Q: A tryptophan sits on a strand of the target, a DUF3788 domain-containing protein from Bacillota. How far can we trust our picture of a minibinder beside it?

Target: MLETIPNKEQIESLIGETAMEAWNEVIQFVESNYQFDPVWDEGGKYGVWEVKFRRSGRTLCAFYVKEGQFIVLVIFGKAERQKFELIQNEFSSKIIELYSNTRQYHDGKWLWINVSDMSLVEDIKRLIIIKKKPKRK

Starting binder: NHPGLSPAEQEAEEARQAVAEEAVPELVGEASQDPAYRKMTKRQQVQVILRLLPPGMITPAIIRFVRQYIRIQRDFNGSEAADDEE

This is the structural model for those sequences.
Amino acid sequence: MLETIPNKEQIESLIGETAMEAWNEVIQFVESNYQFDPVWDEGGKYGVWEVKFRRSGRTLCAFYVKEGQFIVLVIFGKAERQKFELIQNEFSSKIIELYSNTRQYHDGKWLWINVSDMSLVEDIKRLIIIKKKPKRK
Amino acid sequence: NHPGLSPAEQEAEEARQAVAEEAVPELVGEASQDPAYRKMTKRQQVQVILRLLPPGMITPAIIRFVRQYIRIQRDFNGSEAADDEE
């Protein structure tokens, strides 16, 4: 567990302005649409910092902050794979390619999405929605 | 990582480490099918997985990777248990 949570300036200094635009959009989407709480930790192999969005022992998604970019982790089980595959033509080719190249383990399909600009933001929102329907406002 | 290694030696070590790191998800996935393993603490699970790796592959970096992978897997387990969730 981190003694000190990074602030926005520290995050932007690490990932850069372009990636920070995407970060703000995705984080705001999660915070606005889900009652999951951020849990910060050291990023280990995947970055300097990790933030997980957790509620009642479940994790919705995780973010890893590293130089020049951040990484989004979403893990799909069978139900999520079925939902994605029904609508996969609505995703960018980069996400379709990532999905097809991601190995299915017994622990699920671990989608590690590298983000350095806004190009994947809408795709990421849709992947999170597949993981869990947003709260009705 | 060894700072005194040549570029070629460092590249070879990194490749060897990548192979070891690629094996861990399969080992954890297979172990996780055993209810006895699922009841273990994180520390016990780490030891099980490390014992399944060839001794020559065990480095401080691999130990940190195994610990991190298992922590992430445990954190997502409720939603990732995946093929029977929902």

A: Every structure and outcome here is a computed prediction, not a laboratory measurement.

Q: The first trial is E21L+G29P+Y69L+E85Q. Binder Glu21 pairs with target Lys45, Gly29 grazes target His106 and Asp107, Tyr69 meets target Trp110, and Glu85 is free. Harmful or helpful?

A: Neither, by prediction, so the start remains the incumbent, our best so far. The binder shifts and the salt bridge goes, but Pro29 reaches target Tyr105 and Trp110, and Leu69 finds target Tyr46. Gains may offset losses.

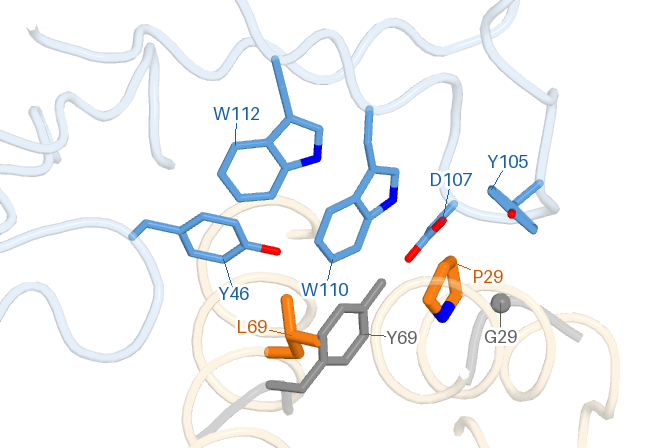
G29P and Y69L near target Tyr46, Tyr105 and Trp110, with old side chains gray, new ones orange and target residues blue. Throughout, dashed lines are the polar contacts of just the one model drawn; only those that persist from model to model count as bonds in the text.

Q: Binder Pro25, Glu26 and Ser32, on helix 1, contact target Tyr105, Arg103 and, faintly, Asp107. On helix 4, Asp75 pairs with target Lys52 and Arg54. Does P25W+E26Y+S32N+D75N reduce affinity?

A: Yes, predicted affinity falls sharply, and no reliable pose emerges. Removing charges that complement the target may be responsible, though no mutation is isolated.

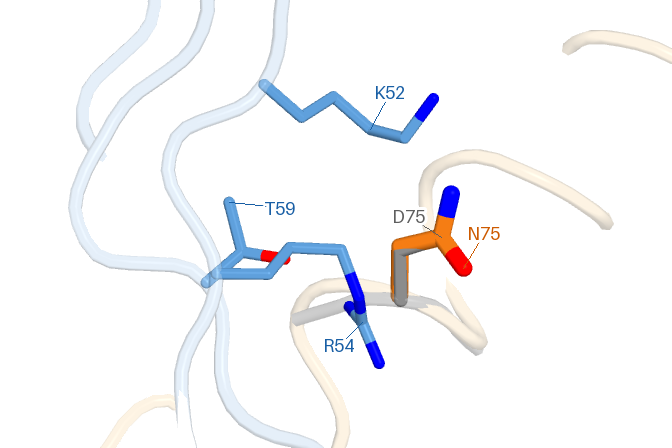
D75N with target Lys52, Arg54 and Thr59.

Q: Binder Val28 only brushes target Asp107. Does V28N make the binder stickier?

A: No, about equally sticky in the model. Asn28 hydrogen-bonds to that aspartate, perhaps merely replacing bonds to water.

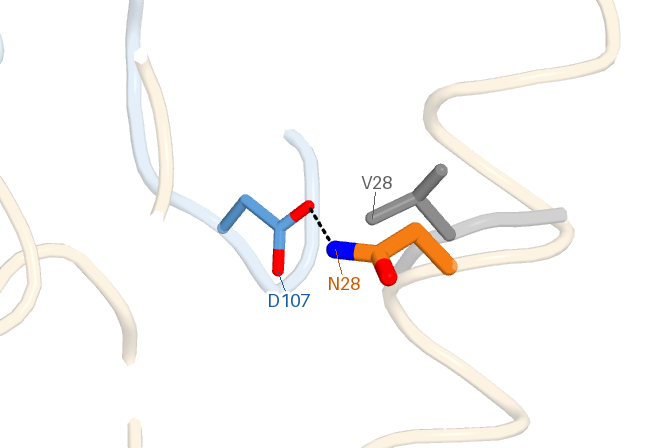
V28N beside target Asp107.

Q: Imagine E30D+Q33E+Q68I+G78I. Binder Glu30 skims target His106, Gln33 hydrogen-bonds to it, Gln68 bonds to the backbone of target Gly43 and Lys45, and Gly78 grazes target Arg58. How would affinity compare?

A: Far lower, as modelled, with no dependable placement. Isoleucine's side chain cannot make Gln68's hydrogen bonds, which is one possible cause.

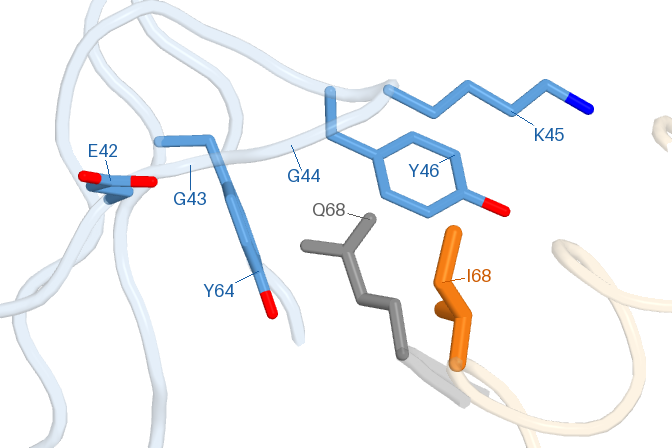
Q68I by target Gly43, Gly44, Lys45 and Tyr46.

Q: In the binder's tail, Ser79 hydrogen-bonds to target Thr59 and Lys131, and Ala82 skims target Ala79. Is S79V+A82S harmful or helpful?

A: Apparently neither, in the prediction. Both new residues lack lasting contacts, while binder Asp75 gains a backbone bond to target Thr59. Ser79's bonds seem dispensable.

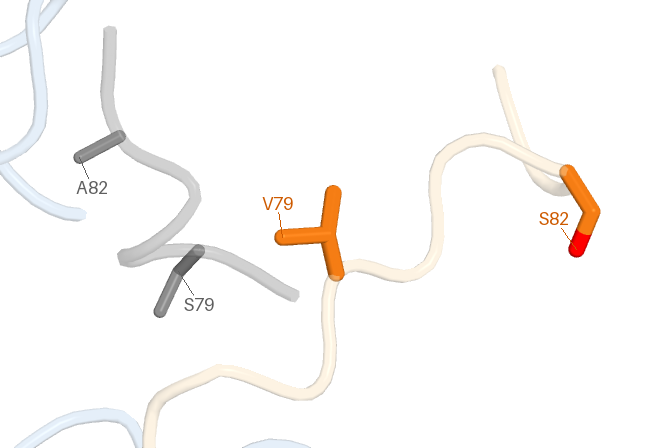
S79V and A82S, with no target residue near enough to draw.

Q: Binder Gln33 and Gln68 make the bonds just described, Ile72 lies against target Tyr46 and Trp110, and Glu85 is free. Does Q33A+Q68L+I72L+E85Q reduce affinity?

A: Yes, the computed drop is large. Ala33 loses target His106, Leu68 keeps only target Tyr46, and Leu72 only target Trp110. Binder Phe65 also leaves target Lys45. Both heavy losses involving the glutamines suggest their bonds matter, though other mutations came along.

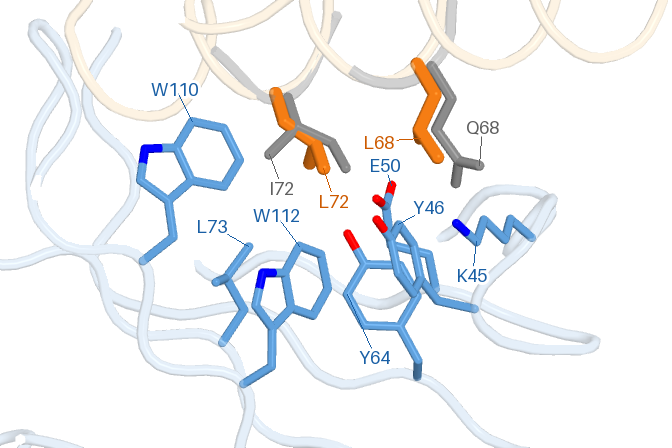
I72L and Q68L among target Lys45, Tyr46 and Trp110.

Q: Does A82E, at that tail position skimming target Ala79, make the binder stickier?

A: No, expected stickiness is about equal. Glu82 forms a salt bridge with target Arg58, but an exposed pair on a presumably mobile tail may be worth little.

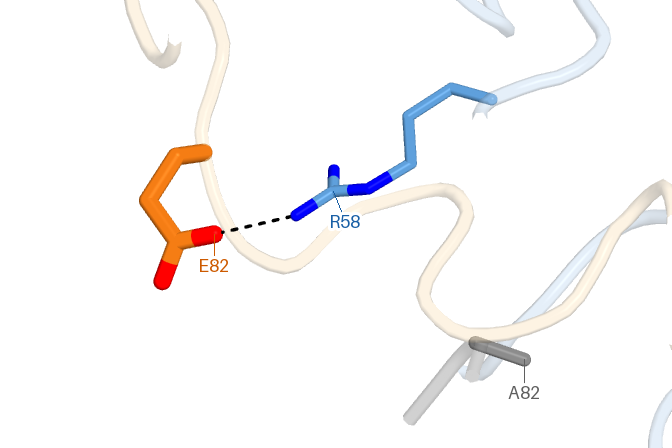
A82E with target Arg58.

Q: Imagine E80D+A82S. Binder Glu80 rests against the similarly charged target Asp107, and Ala82 hardly reaches the target. How would affinity compare?

A: Roughly unchanged, by prediction. Neither new residue holds a contact, and binder Gln33 loses its bond to target His106. Relieved repulsion might balance that.

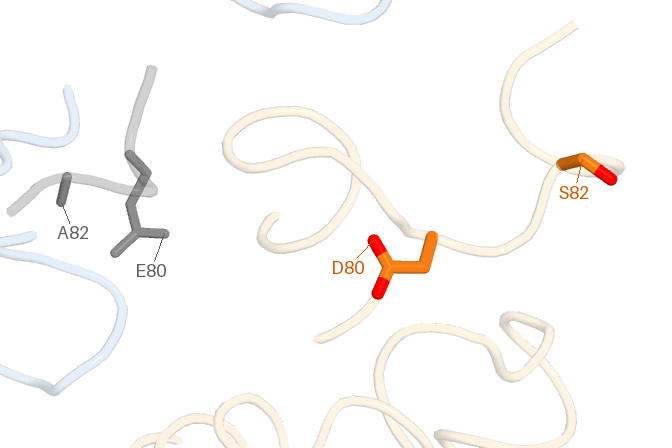
E80D and A82S, with no target residue within drawing range.

Q: On helix 4, binder Tyr69 leans on target Trp110, and Asn77 brushes target Gly57. Is Y69F+N77F harmful or helpful?

A: Helpful, the model indicates, and this becomes the incumbent. The pose shifts, Phe69 keeps target Trp110, and Phe77 settles against target Ile75 and Asp107. Extra nonpolar burial by Phe77 is plausible, but the mutations share the credit.

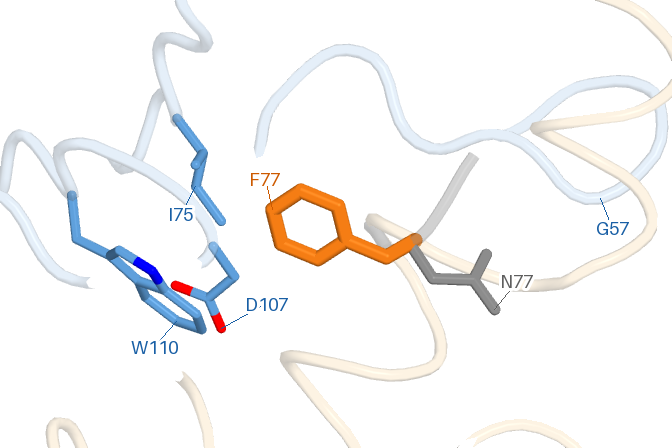
N77F among target Gly57, Ile75, Asp107 and Trp110.

Q: Binder Gly29 grazes target His106, Arg71 pairs with target Asp41 and Glu50, Ile72 meets target Tyr46 and Trp110, and Ala81 is free. Does G29D+R71E+I72S+A81F reduce affinity?

A: Yes, greatly, as computed. In a shifted pose, Asp29 bonds to target His106 and Phe81 finds a patch around target Phe36. However, Glu71 faces like charge at target Asp41, and Ser72 loses target Tyr46. Damage on helix 4 probably outweighs the additions.

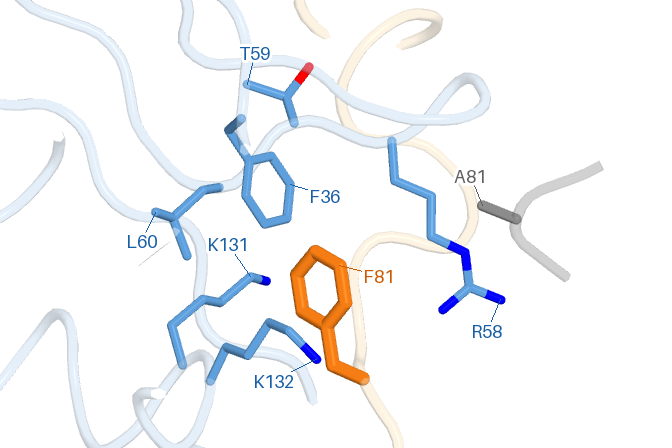
A81F near target Phe36, Arg58, Lys131 and Lys132.

Q: Binder Glu22 skims target Arg103, Phe69 meets target Trp110, and Arg71 has its salt bridges. Phe76 nestles among target Thr59, Cys61, Ala62, Leu73 and Ile75. Does E22W+F69W+R71Y+F76Y make the binder stickier?

A: No, it is predicted to be far less sticky, with no trustworthy pose. Losing Arg71's charge or pushing a hydroxyl into a largely nonpolar pocket could each contribute.

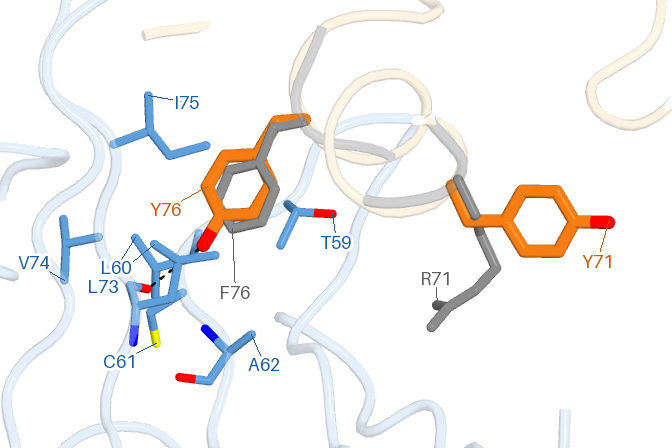
F76Y and R71Y, with target Thr59, Cys61, Ala62, Leu73 and Ile75.

Q: Imagine only Q73H, where the binder's glutamine lies against target Trp110. How would affinity compare?

A: Comparable, in the model. His73 keeps that contact and bonds to target Asp107, while binder Gln33 loses its bond to target His106, perhaps an even trade.

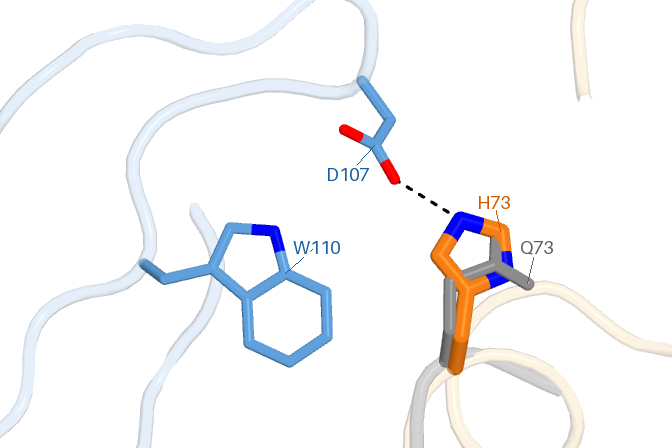
Q73H beside target Asp107 and Trp110.

Q: Binder Phe76 fills its pocket, Phe77 covers target Ile75 and Asp107, and Asp84 and Glu86 are free. Is F76L+F77N+D84W+E86D harmful or helpful?

A: Harmful, by prediction. The pose moves, Leu76 loses target Cys61 and Ala62, and Asn77 only grazes target Asp107. Trp84 gains the patch around target Phe36, and Asp86 skims target Arg55, but these apparently cannot replace the phenylalanines.

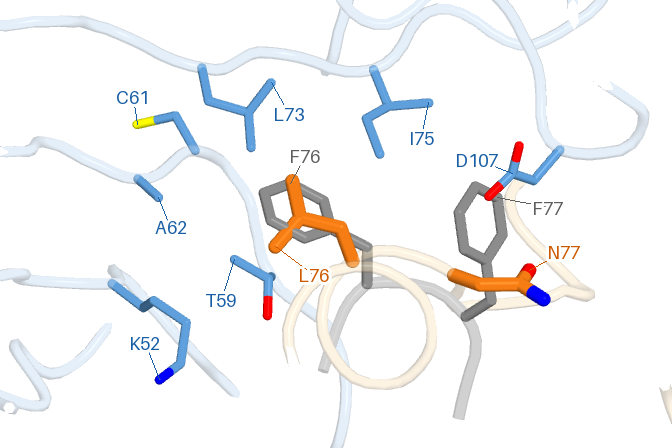
F76L and F77N near target Cys61, Ala62, Ile75 and Asp107.

Q: Binder Pro25 rests on target Tyr105. Does P25K reduce affinity?

A: No, it raises predicted affinity, and this becomes the incumbent. Lys25 keeps the contact, and binder Glu22 gains a hydrogen bond to the same tyrosine. Removing proline may steady helix 1, with lysine's long chain suiting the ring.

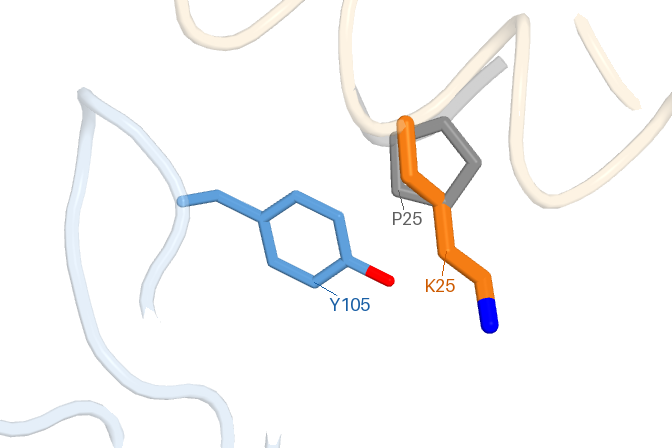
P25K against target Tyr105.

Q: Binder Ser79 has no lasting target contact in this incumbent. Does S79Y make the binder stickier?

A: No, about as sticky, as computed. Binder Gln73 gains a bond to target Asp107, but Tyr79 finds no partner, so its ring probably adds little.

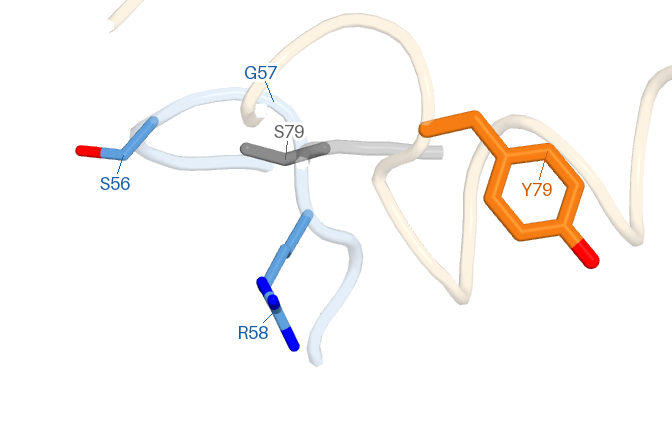
S79Y near target Ser56, Gly57 and Arg58.

Q: Imagine A12E+E26K+F69R+A82E. Binder Ala12 and Ala82 are free, Glu26 pairs with target Arg103, and Phe69 meets target Trp110. How would affinity compare?

A: Higher, by prediction, making this the incumbent. Arg69 stays against target Trp110, possibly through a cation–π interaction. Yet neither new glutamate engages the target, and Lys26 puts like charge near target Arg103. The contacts do not explain the gain.

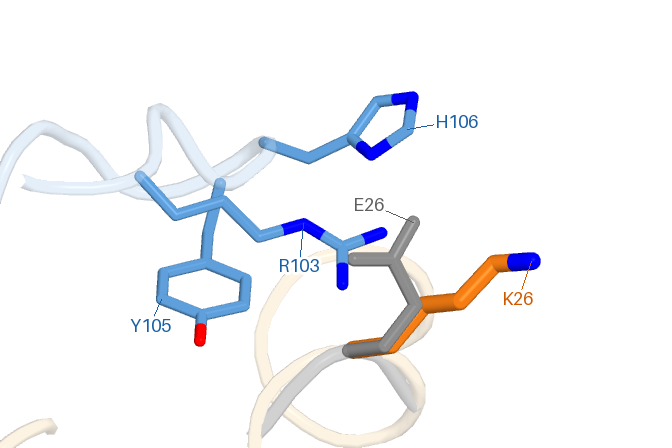
E26K near target Arg103, Tyr105 and His106.

Q: Which design comes out best overall?

A: This one, carrying A12E+P25K+E26K+Y69R+N77F+A82E. It is predicted to bind far better than the start, with a confidently modelled interface.

Final binder: NHPGLSPAEQEEEEARQAVAEEAVKKLVGEASQDPAYRKMTKRQQVQVILRLLPPGMITPAIIRFVRQRIRIQRDFFGSEAEDDEE

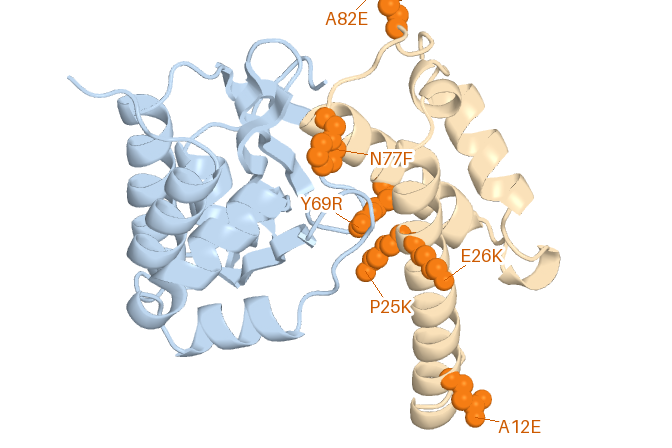
The final complex, with the target pale blue, the binder pale orange and side chains differing from the start as orange spheres.

Q: What does this target want from a binder?

A: The predictions favor an interface carried by helix 4. Binder Phe76 and Phe77 cover the nonpolar surface around target Ile75, and Ile72 spans target Tyr46 and Trp110. Gln68 bonds to the target's loop backbone, positive Arg71 meets target Asp41 and Glu50, and negative Asp75 meets target Lys52. Position 69 accepts an aromatic ring or arginine against target Trp110.

On helix 1, they favor lysine over proline at 25, with Glu22 beside target Arg103 and Tyr105, and Gln33 at target His106. They disfavor shrinking the hydrophobic anchors or removing helix 4's charge pairs and hydrogen bonds, although that evidence comes from combined mutations. New tail contacts and lone exposed hydrogen bonds bring no clear predicted benefit.